The target is protocatechuate 3,4-dioxygenase subunit alpha from Actinomycetota, and the binder is a nanobody; residues are numbered sequentially along each chain.

Target sequence: MRPTPSQTVGPFFRFGLEWLESGQPRIAENSGIITIHGRVLDGEGQAVPDALVELYQEGSPSDSGSSFYRRLVDEDGRFEVDTLMPISVDADQAPHLDVNVFARGLMQRLVTRVYFEGQDANRVDPILNLVHESRRQSLVAKRTDRGFEFDIRLQGDRETVFFAW
Starting nanobody sequence: QVQLQESGGGLVQAGGSLRLSCAASGTDFSLDSNGWYRQAPGKEREFVATIRSDGSTNYADSVKGRFTISRDNAKNTVYLQMNSLKPEDTAVYYCAVVGLRSPFKVYWGQGTQVTVSS

The structures and the effects of every substitution described here come from computation on modelled interfaces; none was measured in an experiment.

The first round pairs Phe104Trp with Val106Phe, both in the nanobody's third CDR loop. In the starting design, Phe104 packs against the target's Asp98, Val111, Arg113, Ile127 and Phe163, while Val106 rests on Pro126 and Ile127. The double variant is a poorer predicted binder, so the starting design remains the baseline. The model finds no reliable placement for the altered complex. Both new side chains are larger, and a likely reason is that this already occupied surface has little room for the added bulk.

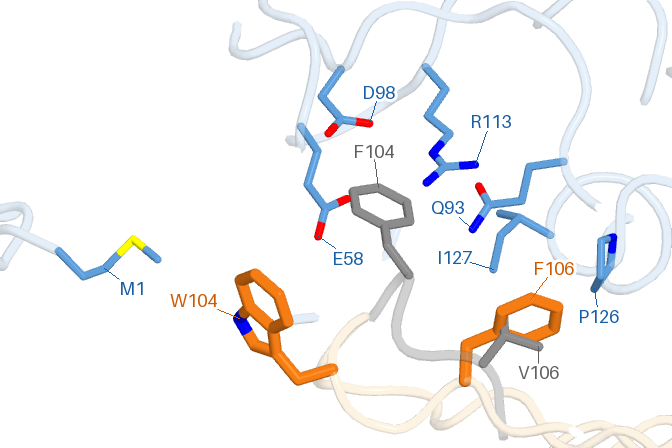
Phe104Trp/Val106Phe laid onto the earlier design's pose, with the old side chains in gray, the new ones in orange and target residues including Arg113, Pro126 and Ile127 in blue. Throughout, dashed lines are the polar contacts of just the one model drawn; a bond that most other predictions lack is treated as absent in the text.

The next round turns to the second CDR loop with Arg52Tyr/Asn58Arg. Arg52 hydrogen-bonds to the backbone of the target's Asn129 and Leu130 and packs on Leu130, but its charge lies near that of the target's Arg136. Asn58 makes only light contact with Asn129, Glu133 and Arg136. The pair is predicted to destabilize the complex, and the baseline stands. No dependable pose emerges, so the new contacts cannot be read. One plausible factor is that Asn58Arg brings another positive charge towards Arg136.

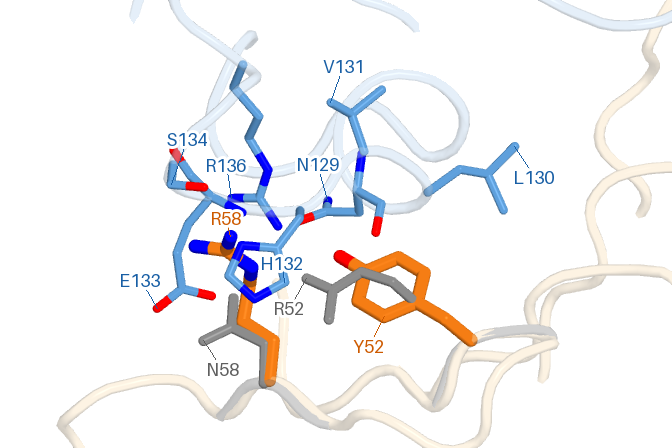
Arg52Tyr/Asn58Arg laid onto the earlier design's pose, beside target residues Asn129, Leu130, Glu133 and Arg136.

Asn58 changes again in the following round, this time to histidine, together with Asp32Asn in the first CDR loop. Asp32 has no lasting contact with the target, and Asn58 still only grazes Asn129, Glu133 and Arg136. Once more the variant is a poorer predicted binder than the baseline, which is kept. The model cannot place it with confidence, and the contacts offer no clear explanation.

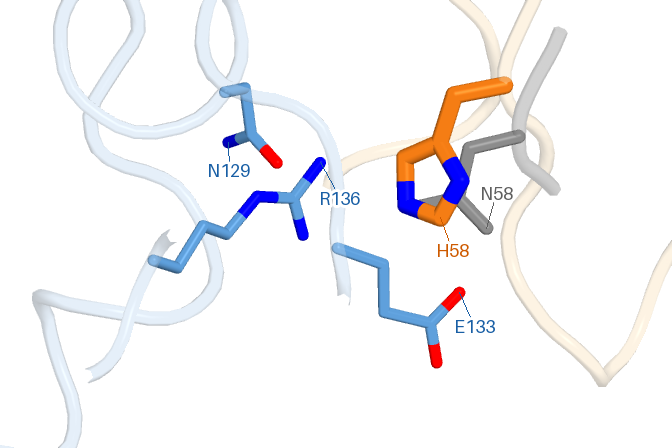
Asn58His near target residues Asn129, Glu133 and Arg136.

Thr50Tyr/Val98Ala enlarges one side chain and trims another. Thr50, in the second CDR loop, lightly touches the target's Asn129; Val98, in the third, packs on Pro126, Ile127 and Leu130. Together the substitutions are predicted to weaken binding, and the baseline is unchanged. The pose is again uncertain. Alanine offers less nonpolar surface to these three target residues, which may contribute, but the effect of Thr50Tyr cannot be separated from it.

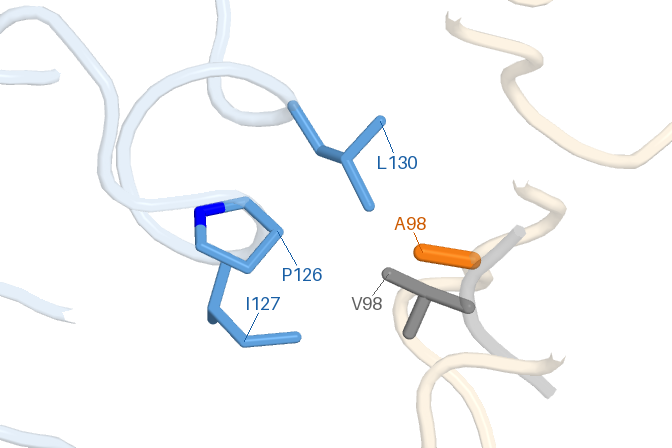
Val98Ala facing target residues Pro126, Ile127 and Leu130.

Attention moves to the first CDR loop with Asp28Thr/Ser33Gly. Asp28 has no steady contact with the target, whereas Ser33 packs on Leu130. This variant is predicted to stabilize the complex by a large margin and becomes the new baseline. Gly33 now only brushes Leu130, yet Thr50 gains a hydrogen bond to the backbone of Asn129 and packs on both Asn129 and Leu130. The like-charge approach of Arg52 to the target's Arg136 also disappears. Losing the serine side chain probably lets the neighbouring surfaces fit together better, though the part played by Asp28Thr is unknown.

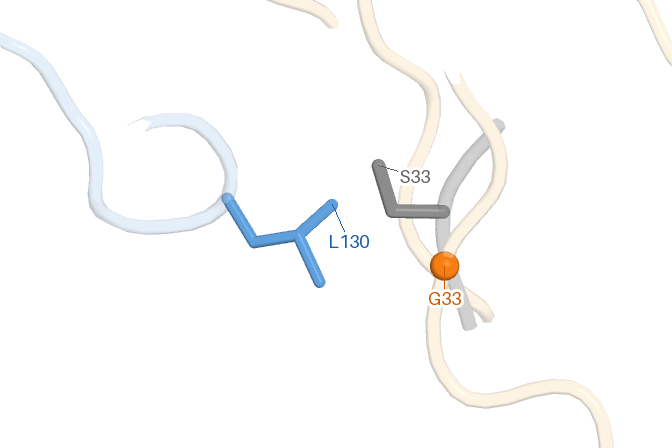
Ser33Gly beside target residue Leu130.

With glycine now at position 33, a round tests Gly33Ile/Leu100Met. Gly33 just touches Leu130, and Leu100, in the third CDR loop, packs on the target's Ile127, Leu130 and Phe163. The variant is a far poorer predicted binder, leaving the baseline in place. Its complex has no trustworthy pose. Isoleucine puts a bulky side chain where there was none, a likely source of crowding, but the methionine may share the blame.

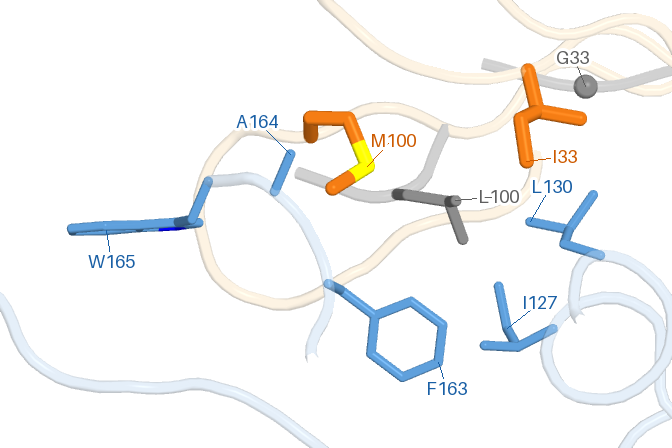
Gly33Ile/Leu100Met near target residues Ile127, Leu130 and Phe163.

Thr50Gly/Arg52Tyr then alters two contacting residues of the second CDR loop. In the baseline, Thr50 hydrogen-bonds to the backbone of Asn129 and packs on Asn129 and Leu130; Arg52 hydrogen-bonds to the backbone of Leu130 and packs on that residue. The pair is predicted to destabilize the complex severely, so the baseline holds. The modelled placement is unreliable. Glycine has no side chain with which to keep the threonine's hydrogen bond, a probable part of the loss.

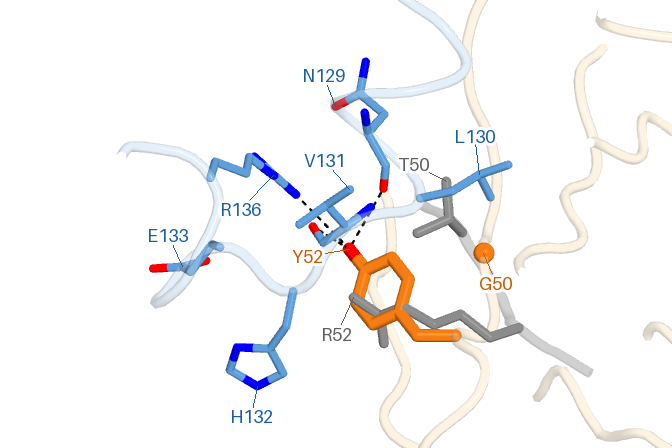
Thr50Gly/Arg52Tyr around target residues Asn129, Leu130 and Arg136.

In the third CDR loop, Leu100Tyr/Pro103Lys replaces two nonpolar residues. Leu100 packs on Ile127, Leu130 and Phe163 of the target, and Pro103 on Glu58. The predicted binding is essentially unchanged, and the baseline is retained. Tyr100 leaves its former partners for Trp165, while Lys103 adds a salt bridge with Glu58. Phe104 also gains a hydrogen bond from its own backbone to Gln93. The new polar contacts may simply offset the lost nonpolar ones.

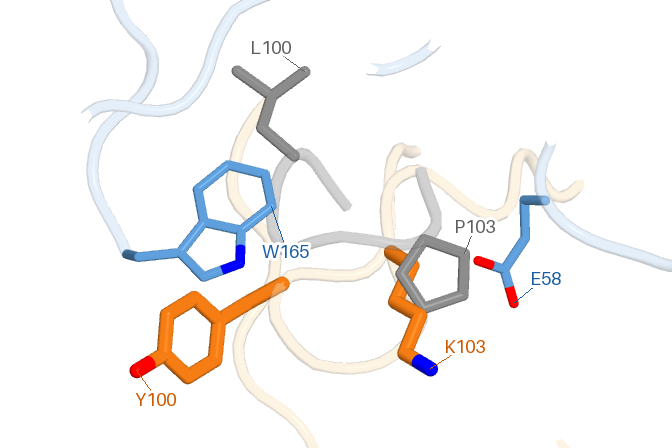
Leu100Tyr/Pro103Lys near target residues Glu58 and Trp165, with the old binder laid onto the new pose.

Position 52 returns with Arg52Thr, accompanied by Lys105Arg. Arg52 hydrogen-bonds to the backbone of Leu130 and packs on it; Lys105 has no steady target contact. This pair is a better predicted binder, by a clear step, and it replaces the baseline. Thr52 gives up the hydrogen bond but keeps its packing on Leu130, and Asn58 gains a hydrogen bond to the backbone of Glu133. A small, uncharged side chain seems to suit this spot. Arg105 still makes no steady contact, so its contribution is unclear.

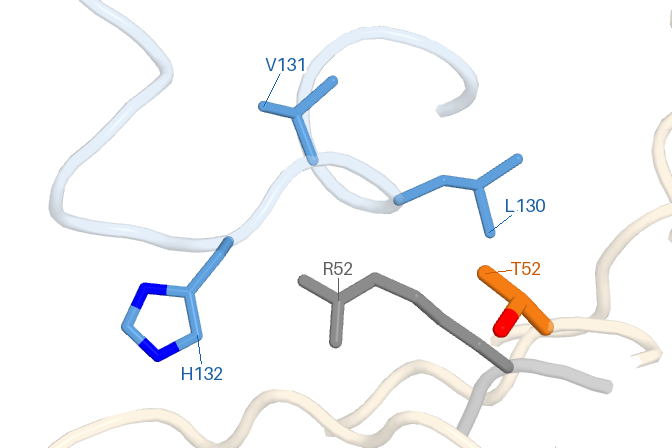
Arg52Thr near target residues Leu130, Val131 and His132.

Gly33His/Phe104Glu changes the first and third CDR loops together. Gly33 barely meets Leu130, while Phe104 packs on Val111, Arg113, Ile127 and Phe163. The double variant is predicted to bind far less well, and the baseline stays. No convincing pose is found. Glutamate brings a negative charge to a largely nonpolar patch, which probably costs more than any attraction to Arg113 returns.

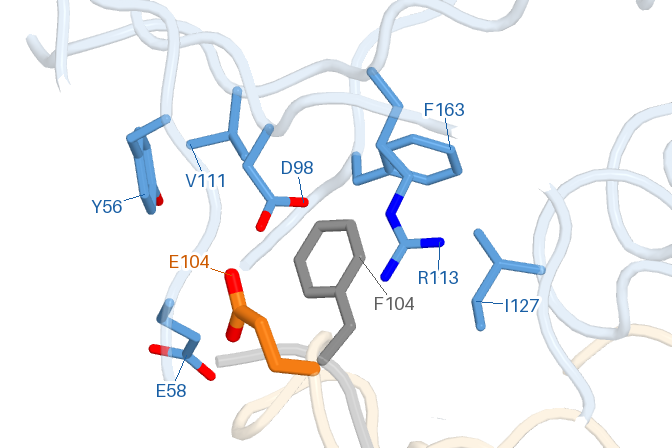
Phe104Glu facing target residues Val111, Arg113, Ile127 and Phe163.

The same loop is revisited with Ser102Pro/Phe104Met. Ser102 lightly touches the target's Tyr56 and Arg109; Phe104 has the packing just described. The pair is predicted to stabilize the complex, a plain gain, and becomes the baseline. Pro102 packs on Val111 and Trp165, and Arg101 now packs on Trp165 too. Met104 keeps Arg113, Ile127 and Phe163 but not Val111. Added nonpolar contact from proline is a reasonable explanation, although the two substitutions are not separated.

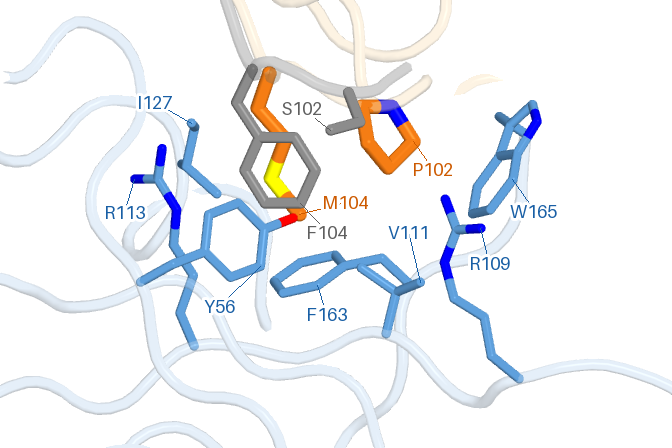
Ser102Pro/Phe104Met among target residues Val111, Arg113, Phe163 and Trp165.

Gly33His now appears with Ser56Asp, in the second CDR loop. Gly33 only skims Leu130, and Ser56 has no steady contact. The variant is predicted to match the baseline closely, without displacing it. His33 packs on Leu130 and Leu100 regains Ile127, but Thr52 loses Leu130, Val106 loses Ile127, and Asn58 loses a hydrogen bond to the backbone of Val131. The contacts gained and lost appear to balance.

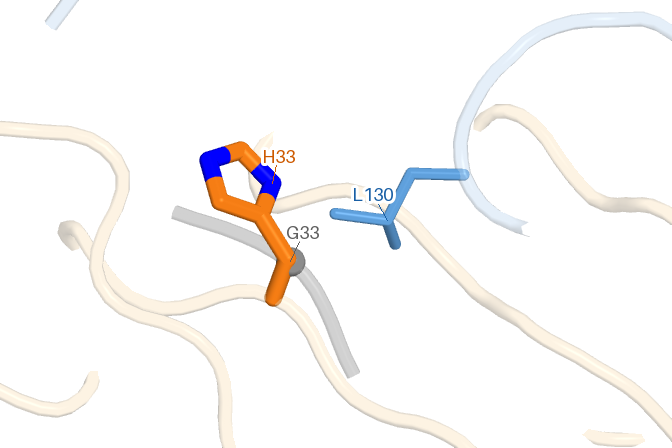
Gly33His packed on target residue Leu130.

Gly33Phe/Met104Phe places an aromatic ring at each of two positions. Gly33 is again at the edge of Leu130, and Met104 packs on Arg113, Ile127 and Phe163. The result is a much poorer predicted binder, and the baseline survives. Phe33 packs on Leu130, but Thr52 loses that partner, Leu100 loses Phe163 and Asn58 loses its bond to the Val131 backbone. Phe104 retains Ile127 and Phe163 without Arg113. The bulk at position 33 may displace its neighbours, though the two rings were changed together.

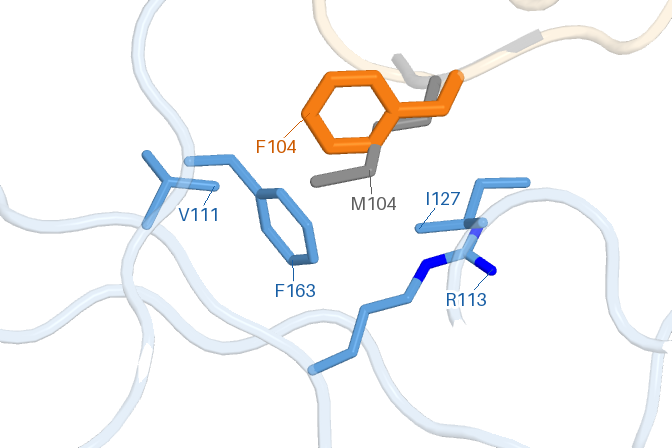
Met104Phe near target residues Arg113, Ile127 and Phe163.

Next come Gly33Asp and Asn58Gln. Gly33 has its usual slight contact with Leu130, while Asn58 hydrogen-bonds to the backbone of Asn129, Leu130 and Val131. The pair is predicted to destabilize the complex strongly, so the baseline is kept. Gln58 bonds to the backbone of Asn129, Val131 and Glu133 and to Arg136, and the nanobody's Glu44 gains a salt bridge with Arg123. Against that, Trp108 loses a hydrogen bond to Asp92. Asp33 packs on Leu130, a poor match for a charged group, but the contacts do not account for so large a loss.

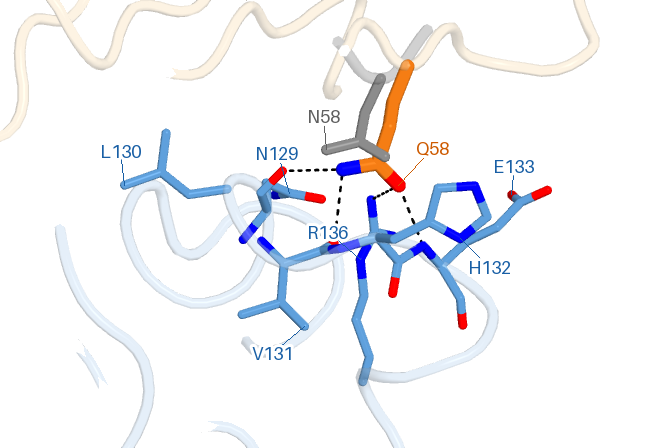
Asn58Gln near target residues Asn129, Val131, Glu133 and Arg136.

Gly33Leu/Leu100Thr adds a nonpolar side chain at one position and shortens one at another. Gly33 barely reaches Leu130, and Leu100 packs on Phe163. The variant is predicted to be a far weaker binder, and the baseline does not move. Its pose cannot be trusted. Threonine is smaller and more polar than leucine, which probably suits Phe163 less well, while Leu33 may add crowding.

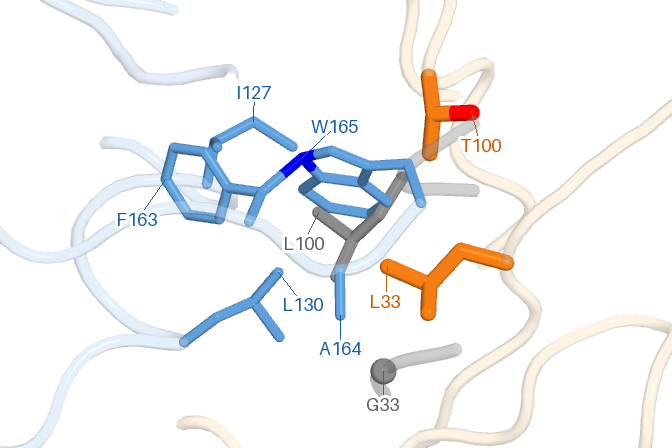
Gly33Leu/Leu100Thr near target residues Leu130 and Phe163.

Leu100Ile/Arg101Asp stays in the third CDR loop, where Leu100 packs on Phe163 and Arg101 on Trp165. It is a poorer predicted binder, and the baseline remains. Ile100 only grazes Ala164, Asp101 has just a slight contact with Trp165, and Pro103 no longer packs on Glu58. The shorter aspartate offers less surface to the tryptophan, a likely part of the decline.

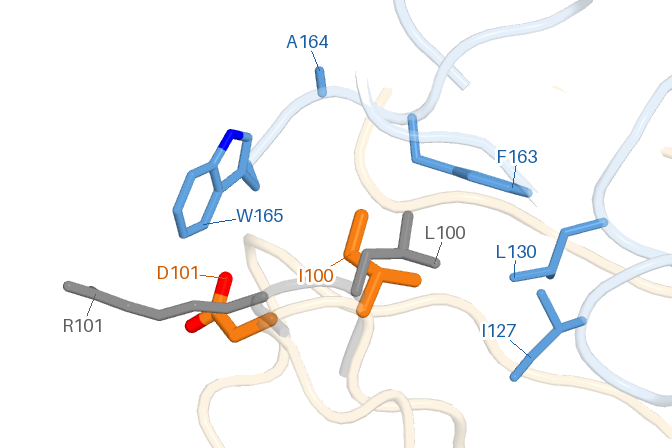
Leu100Ile/Arg101Asp near target residues Phe163, Ala164 and Trp165.

Asp32Trp/Asn58Val alters the first and second CDR loops. Asp32 slightly touches Trp165, and Asn58 hydrogen-bonds to the backbone of Asn129, Leu130 and Val131. The double variant is predicted to bind far worse and is not carried forward. Trp32 has no steady contact, and Val58 makes only loose ones. Valine's side chain cannot hydrogen-bond, so the loss of those bonds is a likely cause.

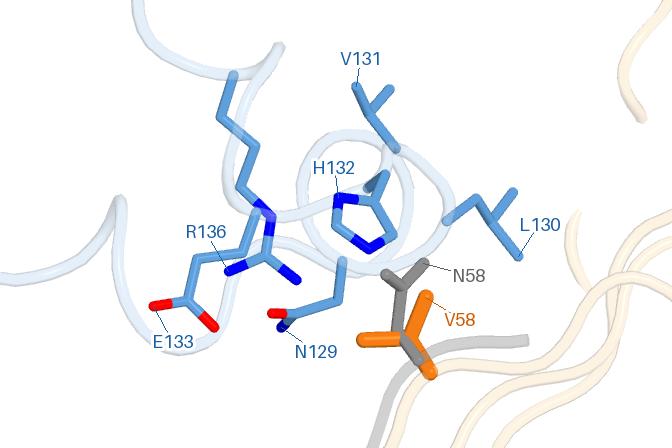
Asn58Val near target residues Asn129, Leu130 and Val131.

The best design is therefore the baseline set by Ser102Pro/Phe104Met, which also carries Asp28Thr, Ser33Gly, Arg52Thr and Lys105Arg. It is predicted to bind far better than the starting design.

Best nanobody sequence: QVQLQESGGGLVQAGGSLRLSCAASGTTFSLDGNGWYRQAPGKEREFVATITSDGSTNYADSVKGRFTISRDNAKNTVYLQMNSLKPEDTAVYYCAVVGLRPPMRVYWGQGTQVTVSS

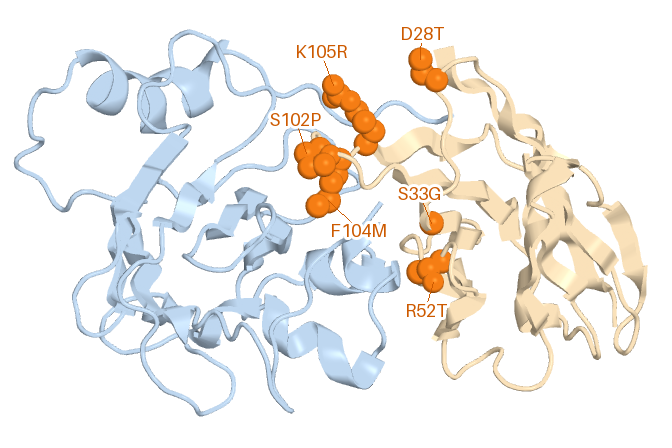
The whole complex, with the target in pale blue, the nanobody in pale orange and the side chains that differ from the start as orange spheres.

For this target, the predictions favor a nanobody that sits closely over Asn129 and Leu130. Position 33 does best as glycine: histidine is tolerated in one pairing, while isoleucine, leucine, phenylalanine and aspartate all appear in much poorer variants. Small threonines suit positions 50 and 52, the first hydrogen-bonding to the Asn129 backbone and the second packing on Leu130. Asparagine at 58 is worth keeping for its backbone hydrogen bonds, since arginine, histidine, glutamine and valine all occur in losing pairs.

In the third CDR loop, nonpolar side chains at 98, 100, 104 and 106 meet the patch around Pro126, Ile127 and Phe163. Leucine is the safest choice at 100, although tyrosine is tolerated alongside Pro103Lys. Methionine at 104 and proline at 102 are favored as a pair; glutamate at 104 is best avoided. Arginine at 101 is worth keeping for its contact with Trp165. At the edges, the framework's Arg45 and Lys64 form salt bridges with Asp92 and Glu133, so their charges are sensible to preserve, though neither was varied. Because every round changed two residues at once, these preferences for single positions remain tentative.